# Editing an antibody against a Nitrosomonas helix-turn-helix motif

The surface this antibody covers is a patch of helices and short loops on a helix-turn-helix motif from Nitrosomonas, where greasy side chains lie among charged ones. Everything said here about structures and binding comes from computed predictions, with nothing measured.

Target: MEKITDSSGNIFTDLGFNPEQSAIYTLRAELMSNLRKTIRERKWTQEEAAKVLNIGQSRVSDLMRGKWEKFSLDMLITLAIRVGKRIGITVV

Starting antibody Fv: VH: EVQLQQSGPELVKPGASVKMSCKASGYTFTDSLSHWNKQSHGKSLEWIGYIAPEFEIPGYNHKFKGKATLTVDKSSSTAYMDVRTLTSEDSAVYYCGRRYKGRFDYWGQGTTLTVSS VL: DVLMTQTPLSLPVSLGDQASISCRSSQTLQSSNGDILLEWYLQKPGQSPKLLIYKGSNRFSGVPDRFSGSGSGTDFTLKISRVEAEDLGVYYCFQTLGGRNTFGGGTKLEIK

This is the structural model for those sequences.
């Protein structure tokens, strides 16, 4: 059974972002969380991850530190595909 | 009962780092945000930043980028703030706060940091 | 960043007086959904801040009716209709627009 919480169901609206931004930022946060989990599960060093992701090692460090503002949705989708994820979109 | 219990006072020397904690209880830690605020003696509150435990992502006031690092441990429902390269200007009381439904409804008791020259 | 200017810095009163505290922002605090992203906090001596008003005018649970928030756009006011001893302390306005938060400079409410 689906549960609907008050406005606390989206941390970005709790931070004061408008609904449109909050939806986009939630997708960015979810993708980043998945990427960070994948890198940890595969036990890559940051150097190894940089090769797979085709980005600089300093960018991998930014990713692992959760610097979400430095990663666009386009970039995060690209990185997800590079680690072998498939991306689907559900609109409800 | 929502509670935010902060770590005890710290007396440290310039140049050192300190890591303070904020243990949350009485709510689902990942359903809200943890914020950190600084208050130097006799001064106004300054917002440092947030961390979202659900995604383990922080955001910072640009004034504190590189100075403060925010992390969480979801298994212990604890937020942490590391303040580095301490100077006397870092002497302050630091408060953690829960951001829920778009407001700070609960605050920790504060951690006093004294940087002795 | 949004600048928050709070006046007065000190507000001496007698018990029973009305008190009025002003907060001005450098840009509108009205979000696209109409919410006013402004909050008021009271910090009593030796204590952590406590929430009084959120979204410009909503009293938080347990806050007495003598507290009211008003204003829109860039100009906001907190009023205390009859000051009591427990109301003494420092009041802060706080803006939350776009994930970058700012406190006002504070207003100390004290006995004349």
């Amino acid at each position: 059974m689906e549960k609907i919480t008050d406005s606390s169901g989206n941390i970005f609206t709790d931070l004061g972002f408008n609904p449109e931004q909050s939806a986009i930022y939630t997708l960015r946060a979810e993708l980043m969380s998945n990427l960070r989990k994948t890198i940890r599960e595969r036990k890559w060093t940051q150097e190894e991850a940089a090769k797979v992701l085709n980005i600089g090692q300093s960018r991998v460090s930014d990713l692992m530190r959760g610097k979400w503002e430095k990663f666009s949705l386009d970039m995060l989708i690209t990185l997800a595909i590079r680690v072998g994820k498939r991306i689907g979109i559900t609109v409800v | 009962e929502v509670q935010l219990q902060q770590s005890g006072p710290e007396l440290v020397k310039p140049g050192a780092s300190v890591k303070m904690s904020c243990k949350a209880s009485g709510y689902t830690f990942t359903d809200s945000l943890s914020h950190w605020n600084k208050q130097s003696h006799g001064k106004s509150l300054e917002w440092i930043g947030y961390i979202a435990p659900e995604f383990e992502i922080p955001g910072y006031n640009h004034k504190f980028k590189g100075k403060a690092t925010l992390t969480v441990d979801k298994s212990s429902s604890t937020a942490y703030m590391d303040v580095r390269t301490l100077t006397s200007e870092d002497s302050a009381v630091y408060y953690c706060g829960r951001r829920y439904k778009g407001r700070f409804d609960y605050w920790g008791q504060g951690t006093t940091l004294t940087v002795s020259s | 960043d949004v600048l928050m200017t709070q006046t007065p810095l000190s507000l001496p009163v007698s018990l029973g007086d009305q008190a009025s505290i002003s907060c001005r922002s450098s840009q509108t605090l009205q979000s696209s959904n109409g919410d006013i992203l402004l909050e008021w906090y009271l910090q009593k001596p030796g204590q952590s801040p406590k929430l009084l008003i959120y979204k410009g005018s909503n009293r938080f649970s347990g806050v007495p009716d003598r507290f009211s928030g008003s204003g829109s756009g860039t100009d906001f006011t907190l009023k205390i209709s009859r000051v009591e001893a427990e109301d003494l302390g420092v009041y802060y306005c706080f803006q939350t627009l776009g994930g970058r938060n700012t406190f006002g400079g504070g207003t100390k409410l004290e006995i004349k």

HC and LC mark the antibody's heavy and light chains, and residues without either label belong to the target. Numbering runs sequentially along each chain and follows no antibody scheme. Each variant is built on, and compared with, the best design so far, called the incumbent.

Variant 1. The edits are HC Tyr50 to Val and HC Glu54 to Asp, both in CDR-H2. The tyrosine rests against Leu15 and hydrogen bonds to Trp68, while the glutamate only grazes Ile11. In the predictions, the pair appears to compromise binding severely. No reliable pose emerges. Valine lacks tyrosine's reach and hydroxyl, a plausible cause, though the aspartate may contribute.

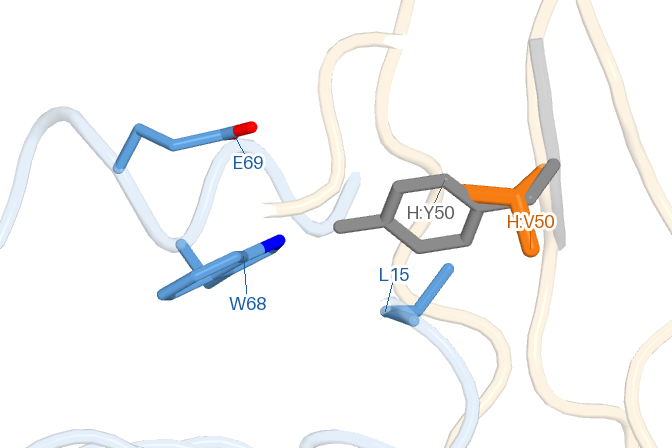
HC Tyr50 to Val, laid onto the incumbent's pose near Leu15, Trp68 and Glu69, with the old side chain gray, the new one orange and target residues blue. Throughout, dashed lines are the polar contacts of just the one model drawn; the description keeps to bonds found in a majority of the models.

Variant 2. HC Tyr50 to Arg replaces the same ring between Leu15 and Trp68, and HC Glu56 to Trp changes a residue whose backbone hydrogen bonds to Arg36. The computed result is a large loss relative to the incumbent. Again the pose is uncertain. A charge beside Leu15 could be costly, as could trading an acid for a bulky ring near Arg36.

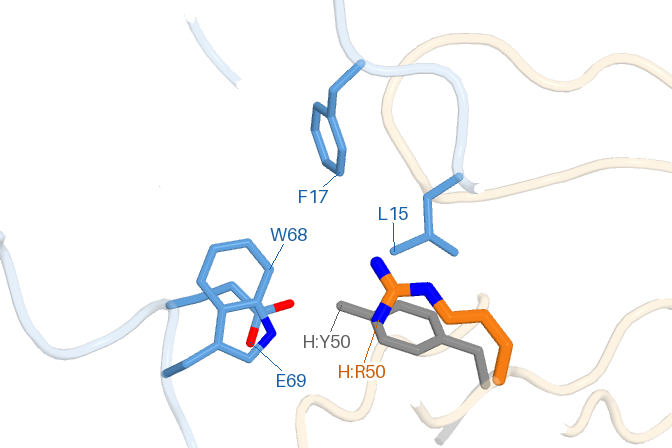
HC Tyr50 to Arg, laid onto the incumbent's pose near Leu15, Phe17, Trp68 and Glu69.

Variant 3. HC Glu56 to Tyr, at the Arg36 contact, comes with LC Gly99 to Ile in CDR-L3, where the glycine bonds backbone to backbone with Leu15. Introducing them is predicted to lower binding sharply. The model cannot place the antibody with confidence. Branched isoleucine may not fit where glycine approaches so closely, or the acid may be missed.

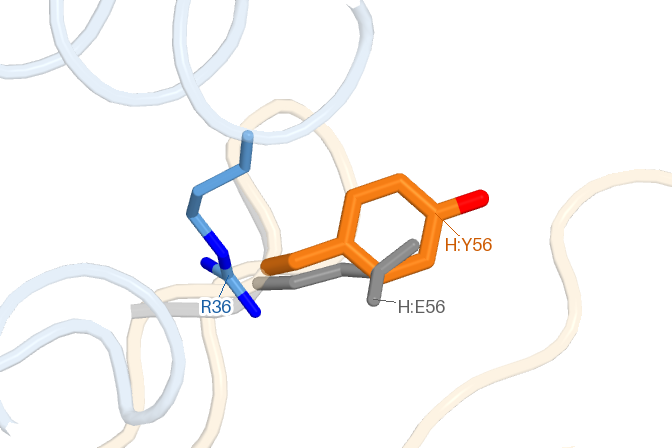
HC Glu56 to Tyr, shown with Arg36.

Variant 4. HC Lys101 to Asn alters a CDR-H3 residue that forms a salt bridge with Asp6, and LC Thr96 to Ser trims one that brushes Leu15 and Gly16. The modelled complex is likely no different in strength from the incumbent's. The asparagine's backbone bonds to Asp14, and the serine stays marginal. The Asp6 bridge seems dispensable, as exposed charge pairs often are.

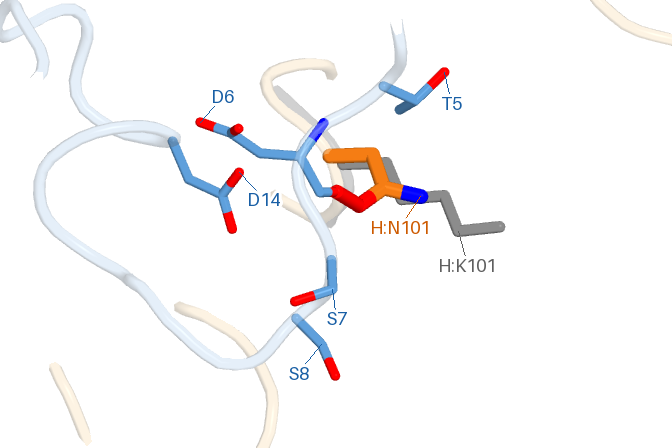
HC Lys101 to Asn, shown with Asp6, Ser8 and Asp14.

Variant 5. The edits are HC Phe55 to Tyr and HC Ile57 to His. The phenylalanine lies against Ile11, Ala29 and Glu30, and the isoleucine against Phe12, Gly66 and Trp68. This variant looks like a worse binder in the predictions. The tyrosine keeps the old contacts, adding Ser33 and a backbone bond to Arg36, and HC Glu56 pairs with Arg40. However, the histidine loses Gly66, and HC Tyr50 loses its bond to Trp68. Extra polarity may suit this greasy patch poorly.

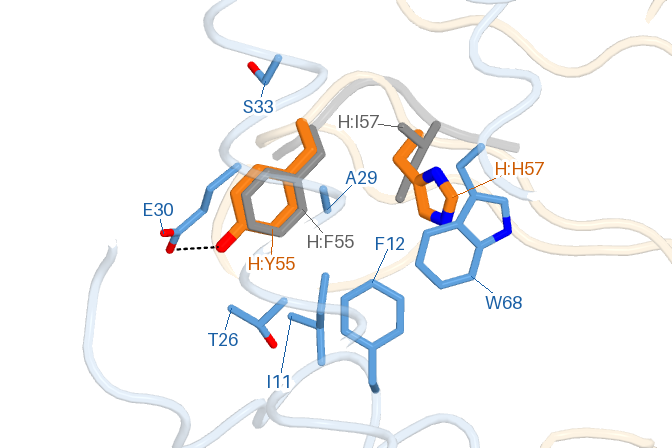
HC Phe55 to Tyr and HC Ile57 to His, shown with Ile11, Phe12, Ala29, Glu30, Ser33 and Trp68.

Variant 6. HC Tyr50 to Arg and HC Phe55 to Tyr together alter the ring on Leu15 and Trp68 and the ring on Ile11, Ala29 and Glu30. The combination seems strongly unfavorable to predicted binding. No dependable pose results. Every replacement of HC Tyr50 so far accompanies a large loss, which casts suspicion on that position.

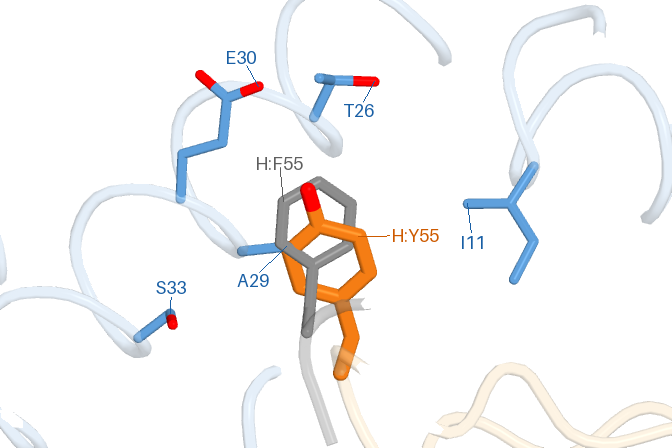
HC Phe55 to Tyr, shown with Ile11, Ala29, Glu30 and Ser33.

Variant 7. LC Ser32 to Arg changes a CDR-L1 residue that skims Asn18, Pro19 and Glu20. LC Gly98 to Ser changes one that shares a backbone bond with Gly16. As modelled, the edits appear to be neutral. The arginine forms a salt bridge with Glu20, while the new serine keeps the Gly16 bond and meets Phe17. These additions may be too exposed to matter.

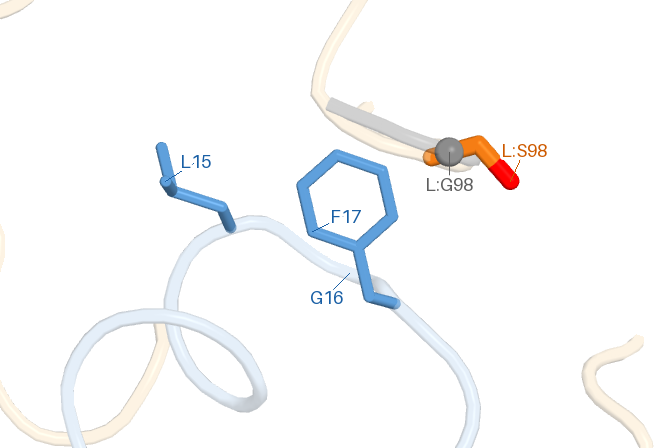
LC Gly98 to Ser, shown with Leu15, Gly16 and Phe17.

Variant 8. HC Pro58 to Val replaces a proline resting on Gly66, and LC Gly99 to Arg replaces the glycine bonded to Leu15. The predicted result is parity with the incumbent. Valine, which has the backbone NH that proline lacks, bonds to Gly66 and touches Lys67. The arginine pairs with Glu69, and HC Glu56 trades Arg36 for Arg40. Meanwhile the CDR-L3 backbone bonds to Leu15 and Gly16 disappear, so gains and losses may cancel.

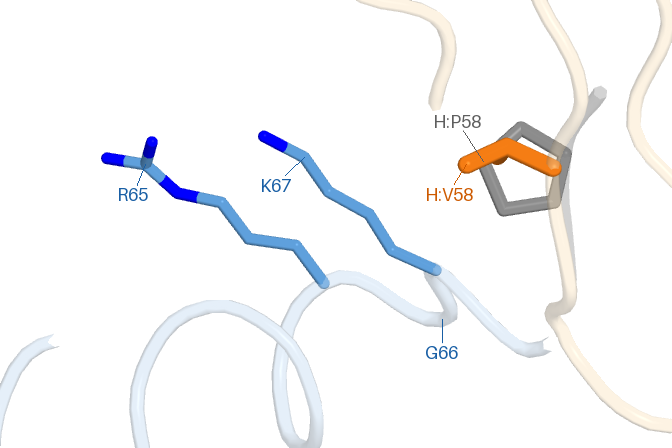
HC Pro58 to Val, shown with Arg65, Gly66 and Lys67.

Variant 9. HC Gly102 to Lys and LC Gly98 to Tyr add side chains to residues whose backbones bond to Asp14 and Gly16, respectively. Introducing them is expected to leave binding intact. The lysine keeps the Asp14 bond and reaches Thr13, while the tyrosine gives up Gly16 and leans on Phe17. New packing may offset the lost bond.

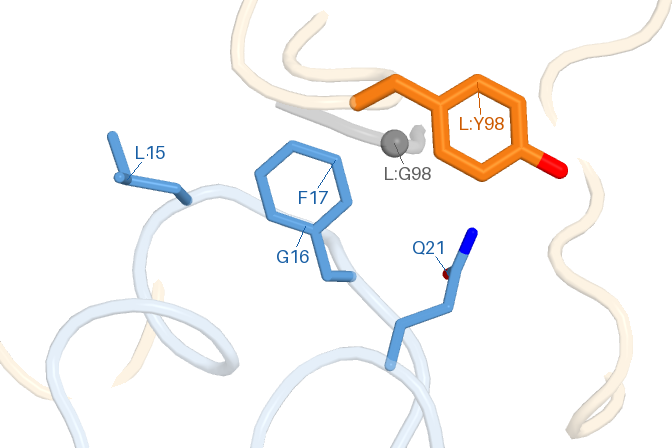
LC Gly98 to Tyr, shown with Leu15, Gly16, Phe17 and Gln21.

Variant 10. HC Tyr100 to Leu and LC Asn101 to Tyr change residues in only glancing contact with Asp14 and Leu15, respectively. The modelled complex is likely looser than the incumbent's. The leucine remains peripheral, while the new tyrosine presses on Leu15 and bonds to the backbones of Asp14 and Leu15. These added contacts do not explain the loss.

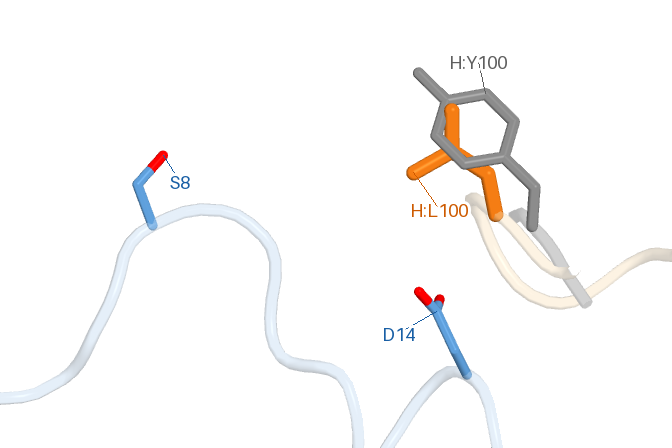
HC Tyr100 to Leu, shown with Ser8 and Asp14.

Variant 11. HC Phe55 to Met swaps the ring on Ile11, Ala29 and Glu30 for a flexible chain, and HC Glu56 to Asn removes the charge beside Arg36. Computationally, this looks like a much worse binder. Its pose is unresolved. Both the flat ring and the acid, which complements the nearby arginines, could matter.

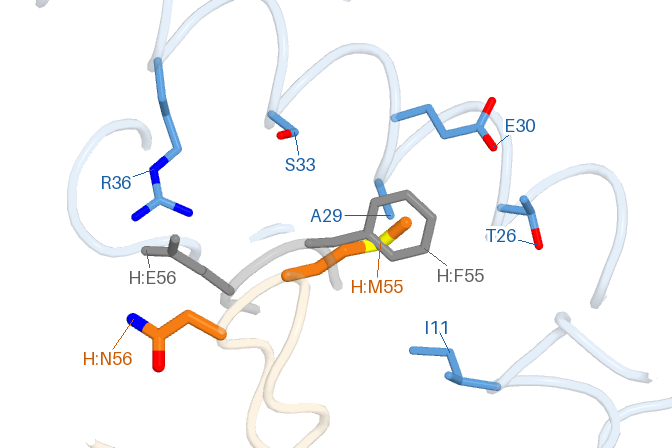
HC Phe55 to Met and HC Glu56 to Asn, shown with Ile11, Ala29, Glu30 and Arg36.

Variant 12. LC Gly98 to Asn revisits the residue bonded to Gly16, and LC Arg100 to Lys changes one with no lasting target contact. The pair seems favorable to predicted binding, and this variant becomes the incumbent. The asparagine keeps the Gly16 bond and adds packing on Phe17, while the lysine just reaches Glu69. Serine made the same contacts in variant 7 without a gain, so Phe17 packing alone is an incomplete explanation.

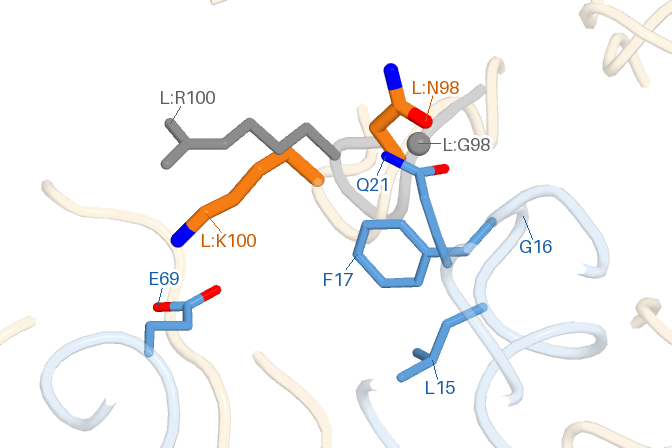
LC Gly98 to Asn and LC Arg100 to Lys, shown with Gly16, Phe17 and Glu69.

Variant 13. LC Asn98 to Phe replaces the new contact with Gly16 and Phe17, and LC Gly99 to Gln replaces the Leu15 partner. In the predictions, they appear to compromise binding heavily. Both new side chains touch Phe17, and the glutamine bonds to Glu69, but both backbone bonds vanish and LC Leu37 leaves Gly16. Bulk was tolerated at each position separately in variants 8 and 9, so enlarging both may push the loop away.

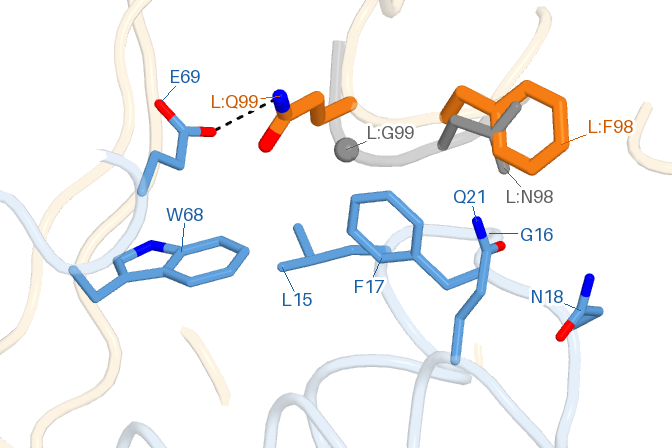
LC Asn98 to Phe and LC Gly99 to Gln, shown with Leu15, Gly16, Phe17 and Glu69.

Variant 14. HC Leu33 to Tyr enlarges a CDR-H1 residue nestled against Ile11, Asp14 and Leu15, while HC Pro58 to Leu changes the Gly66 contact. The computed result is a large loss relative to the incumbent. The tyrosine keeps the same neighbors, and the new leucine bonds to Gly66 and touches Arg65. HC Glu56 swaps its backbone bond for salt bridges with Arg36 and Arg40. The contacts offer no clear cause, though the ring may crowd its site.

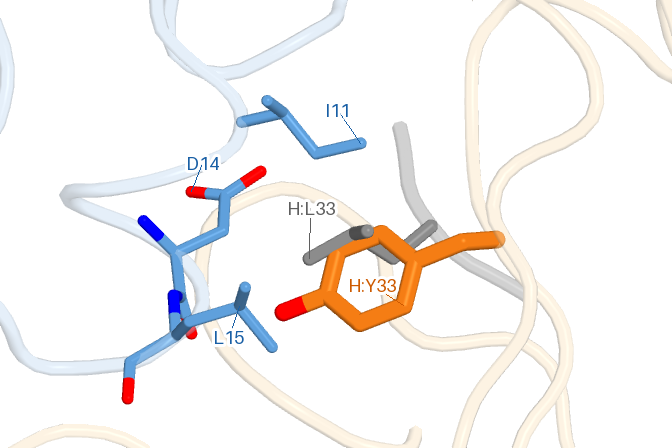
HC Leu33 to Tyr, shown with Ile11, Asp14 and Leu15.

Variant 15. HC Pro58 to Val, on Gly66, is now paired with HC Tyr100 to Leu, which replaces a ring that grazes Ser8 and Asp14. Introducing them is predicted to raise binding, and this variant becomes the incumbent. Valine again bonds to Gly66 and touches Lys67, while the leucine stays marginal. HC Ile57 gains Ala29 and LC Lys100 pairs with Glu69, although HC Leu33 leaves Asp14 and HC Glu56 loses its Arg36 bond. The Gly66 bond may help here because CDR-L3 keeps its hold on Leu15, unlike in variant 8, but neither edit is tested alone.

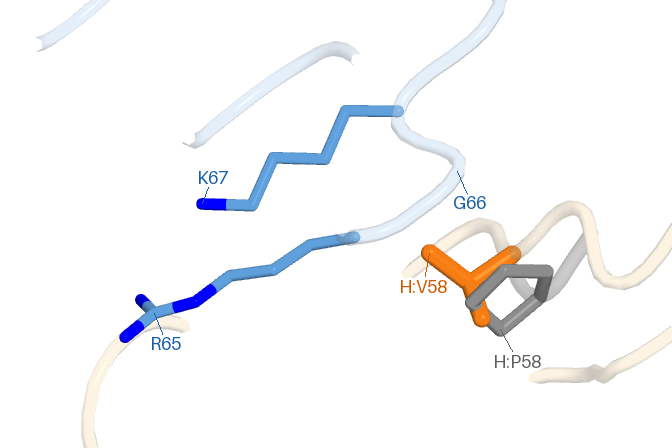
HC Pro58 to Val, shown with Arg65, Gly66 and Lys67.

Variant 16. HC Tyr50 to Val removes the ring on Leu15 and Trp68. HC Phe55 to Gln removes the ring on Ile11, Ala29 and Glu30, at a position whose backbone now bonds to Arg36. The modelled complex is likely far looser than the incumbent's. Valine still touches Leu15 but has no bond to Trp68, and glutamine retains only Ile11 and Arg36. HC Glu56 engages Arg36, but the Glu69 salt bridge and the HC Ile57 contact with Gly66 go. Losing both rings probably hollows out the interface.

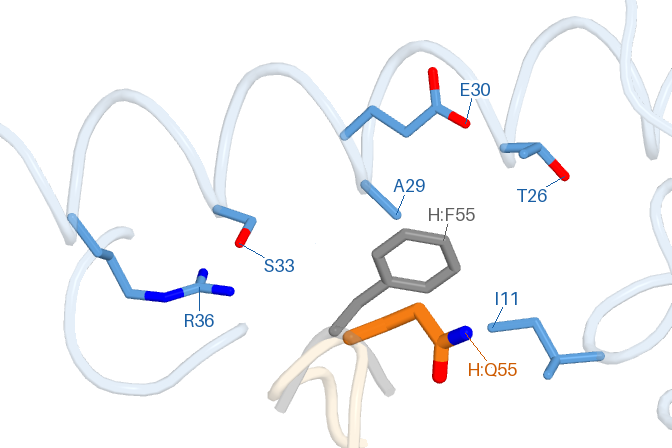
HC Phe55 to Gln, shown with Ile11, Ala29, Glu30 and Arg36.

The best design overall is variant 15, which carries HC Pro58 to Val, HC Tyr100 to Leu, LC Gly98 to Asn and LC Arg100 to Lys. It is predicted to bind far better than the starting antibody, with a confidently modelled interface.

Final design: VH: EVQLQQSGPELVKPGASVKMSCKASGYTFTDSLSHWNKQSHGKSLEWIGYIAPEFEIVGYNHKFKGKATLTVDKSSSTAYMDVRTLTSEDSAVYYCGRRLKGRFDYWGQGTTLTVSS VL: DVLMTQTPLSLPVSLGDQASISCRSSQTLQSSNGDILLEWYLQKPGQSPKLLIYKGSNRFSGVPDRFSGSGSGTDFTLKISRVEAEDLGVYYCFQTLNGKNTFGGGTKLEIK

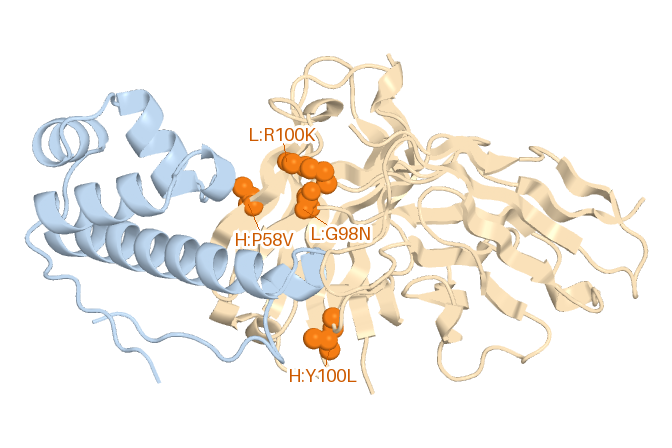
The whole final complex, with the target pale blue, the antibody pale orange and side chains that differ from the start as orange spheres.

For this target, the predictions favor a hydrophobic center over Ile11, Phe12, Leu15, Ala29 and Trp68. That means aliphatic side chains at HC 33 and HC 57, phenylalanine at HC 55, and tyrosine at HC 50 to bond with Trp68. Around it, they favor hydrogen bonds involving the backbone: HC Arg99, HC Lys101 and HC Gly102 with Asp14, HC Val58 with Gly66, and LC Gly99 with Leu15. The preferred rim has a modest side chain such as LC Asn98 against Phe17, with LC Lys100 facing Glu69.

Since all edits came in pairs, the cautions are inferences. The predictions argue against replacing HC Tyr50 or HC Phe55, removing the acid at HC 56, enlarging HC 33, or putting bulk at both LC 98 and LC 99. They also give little reason to chase extra salt bridges, which often appear here without any predicted gain in binding.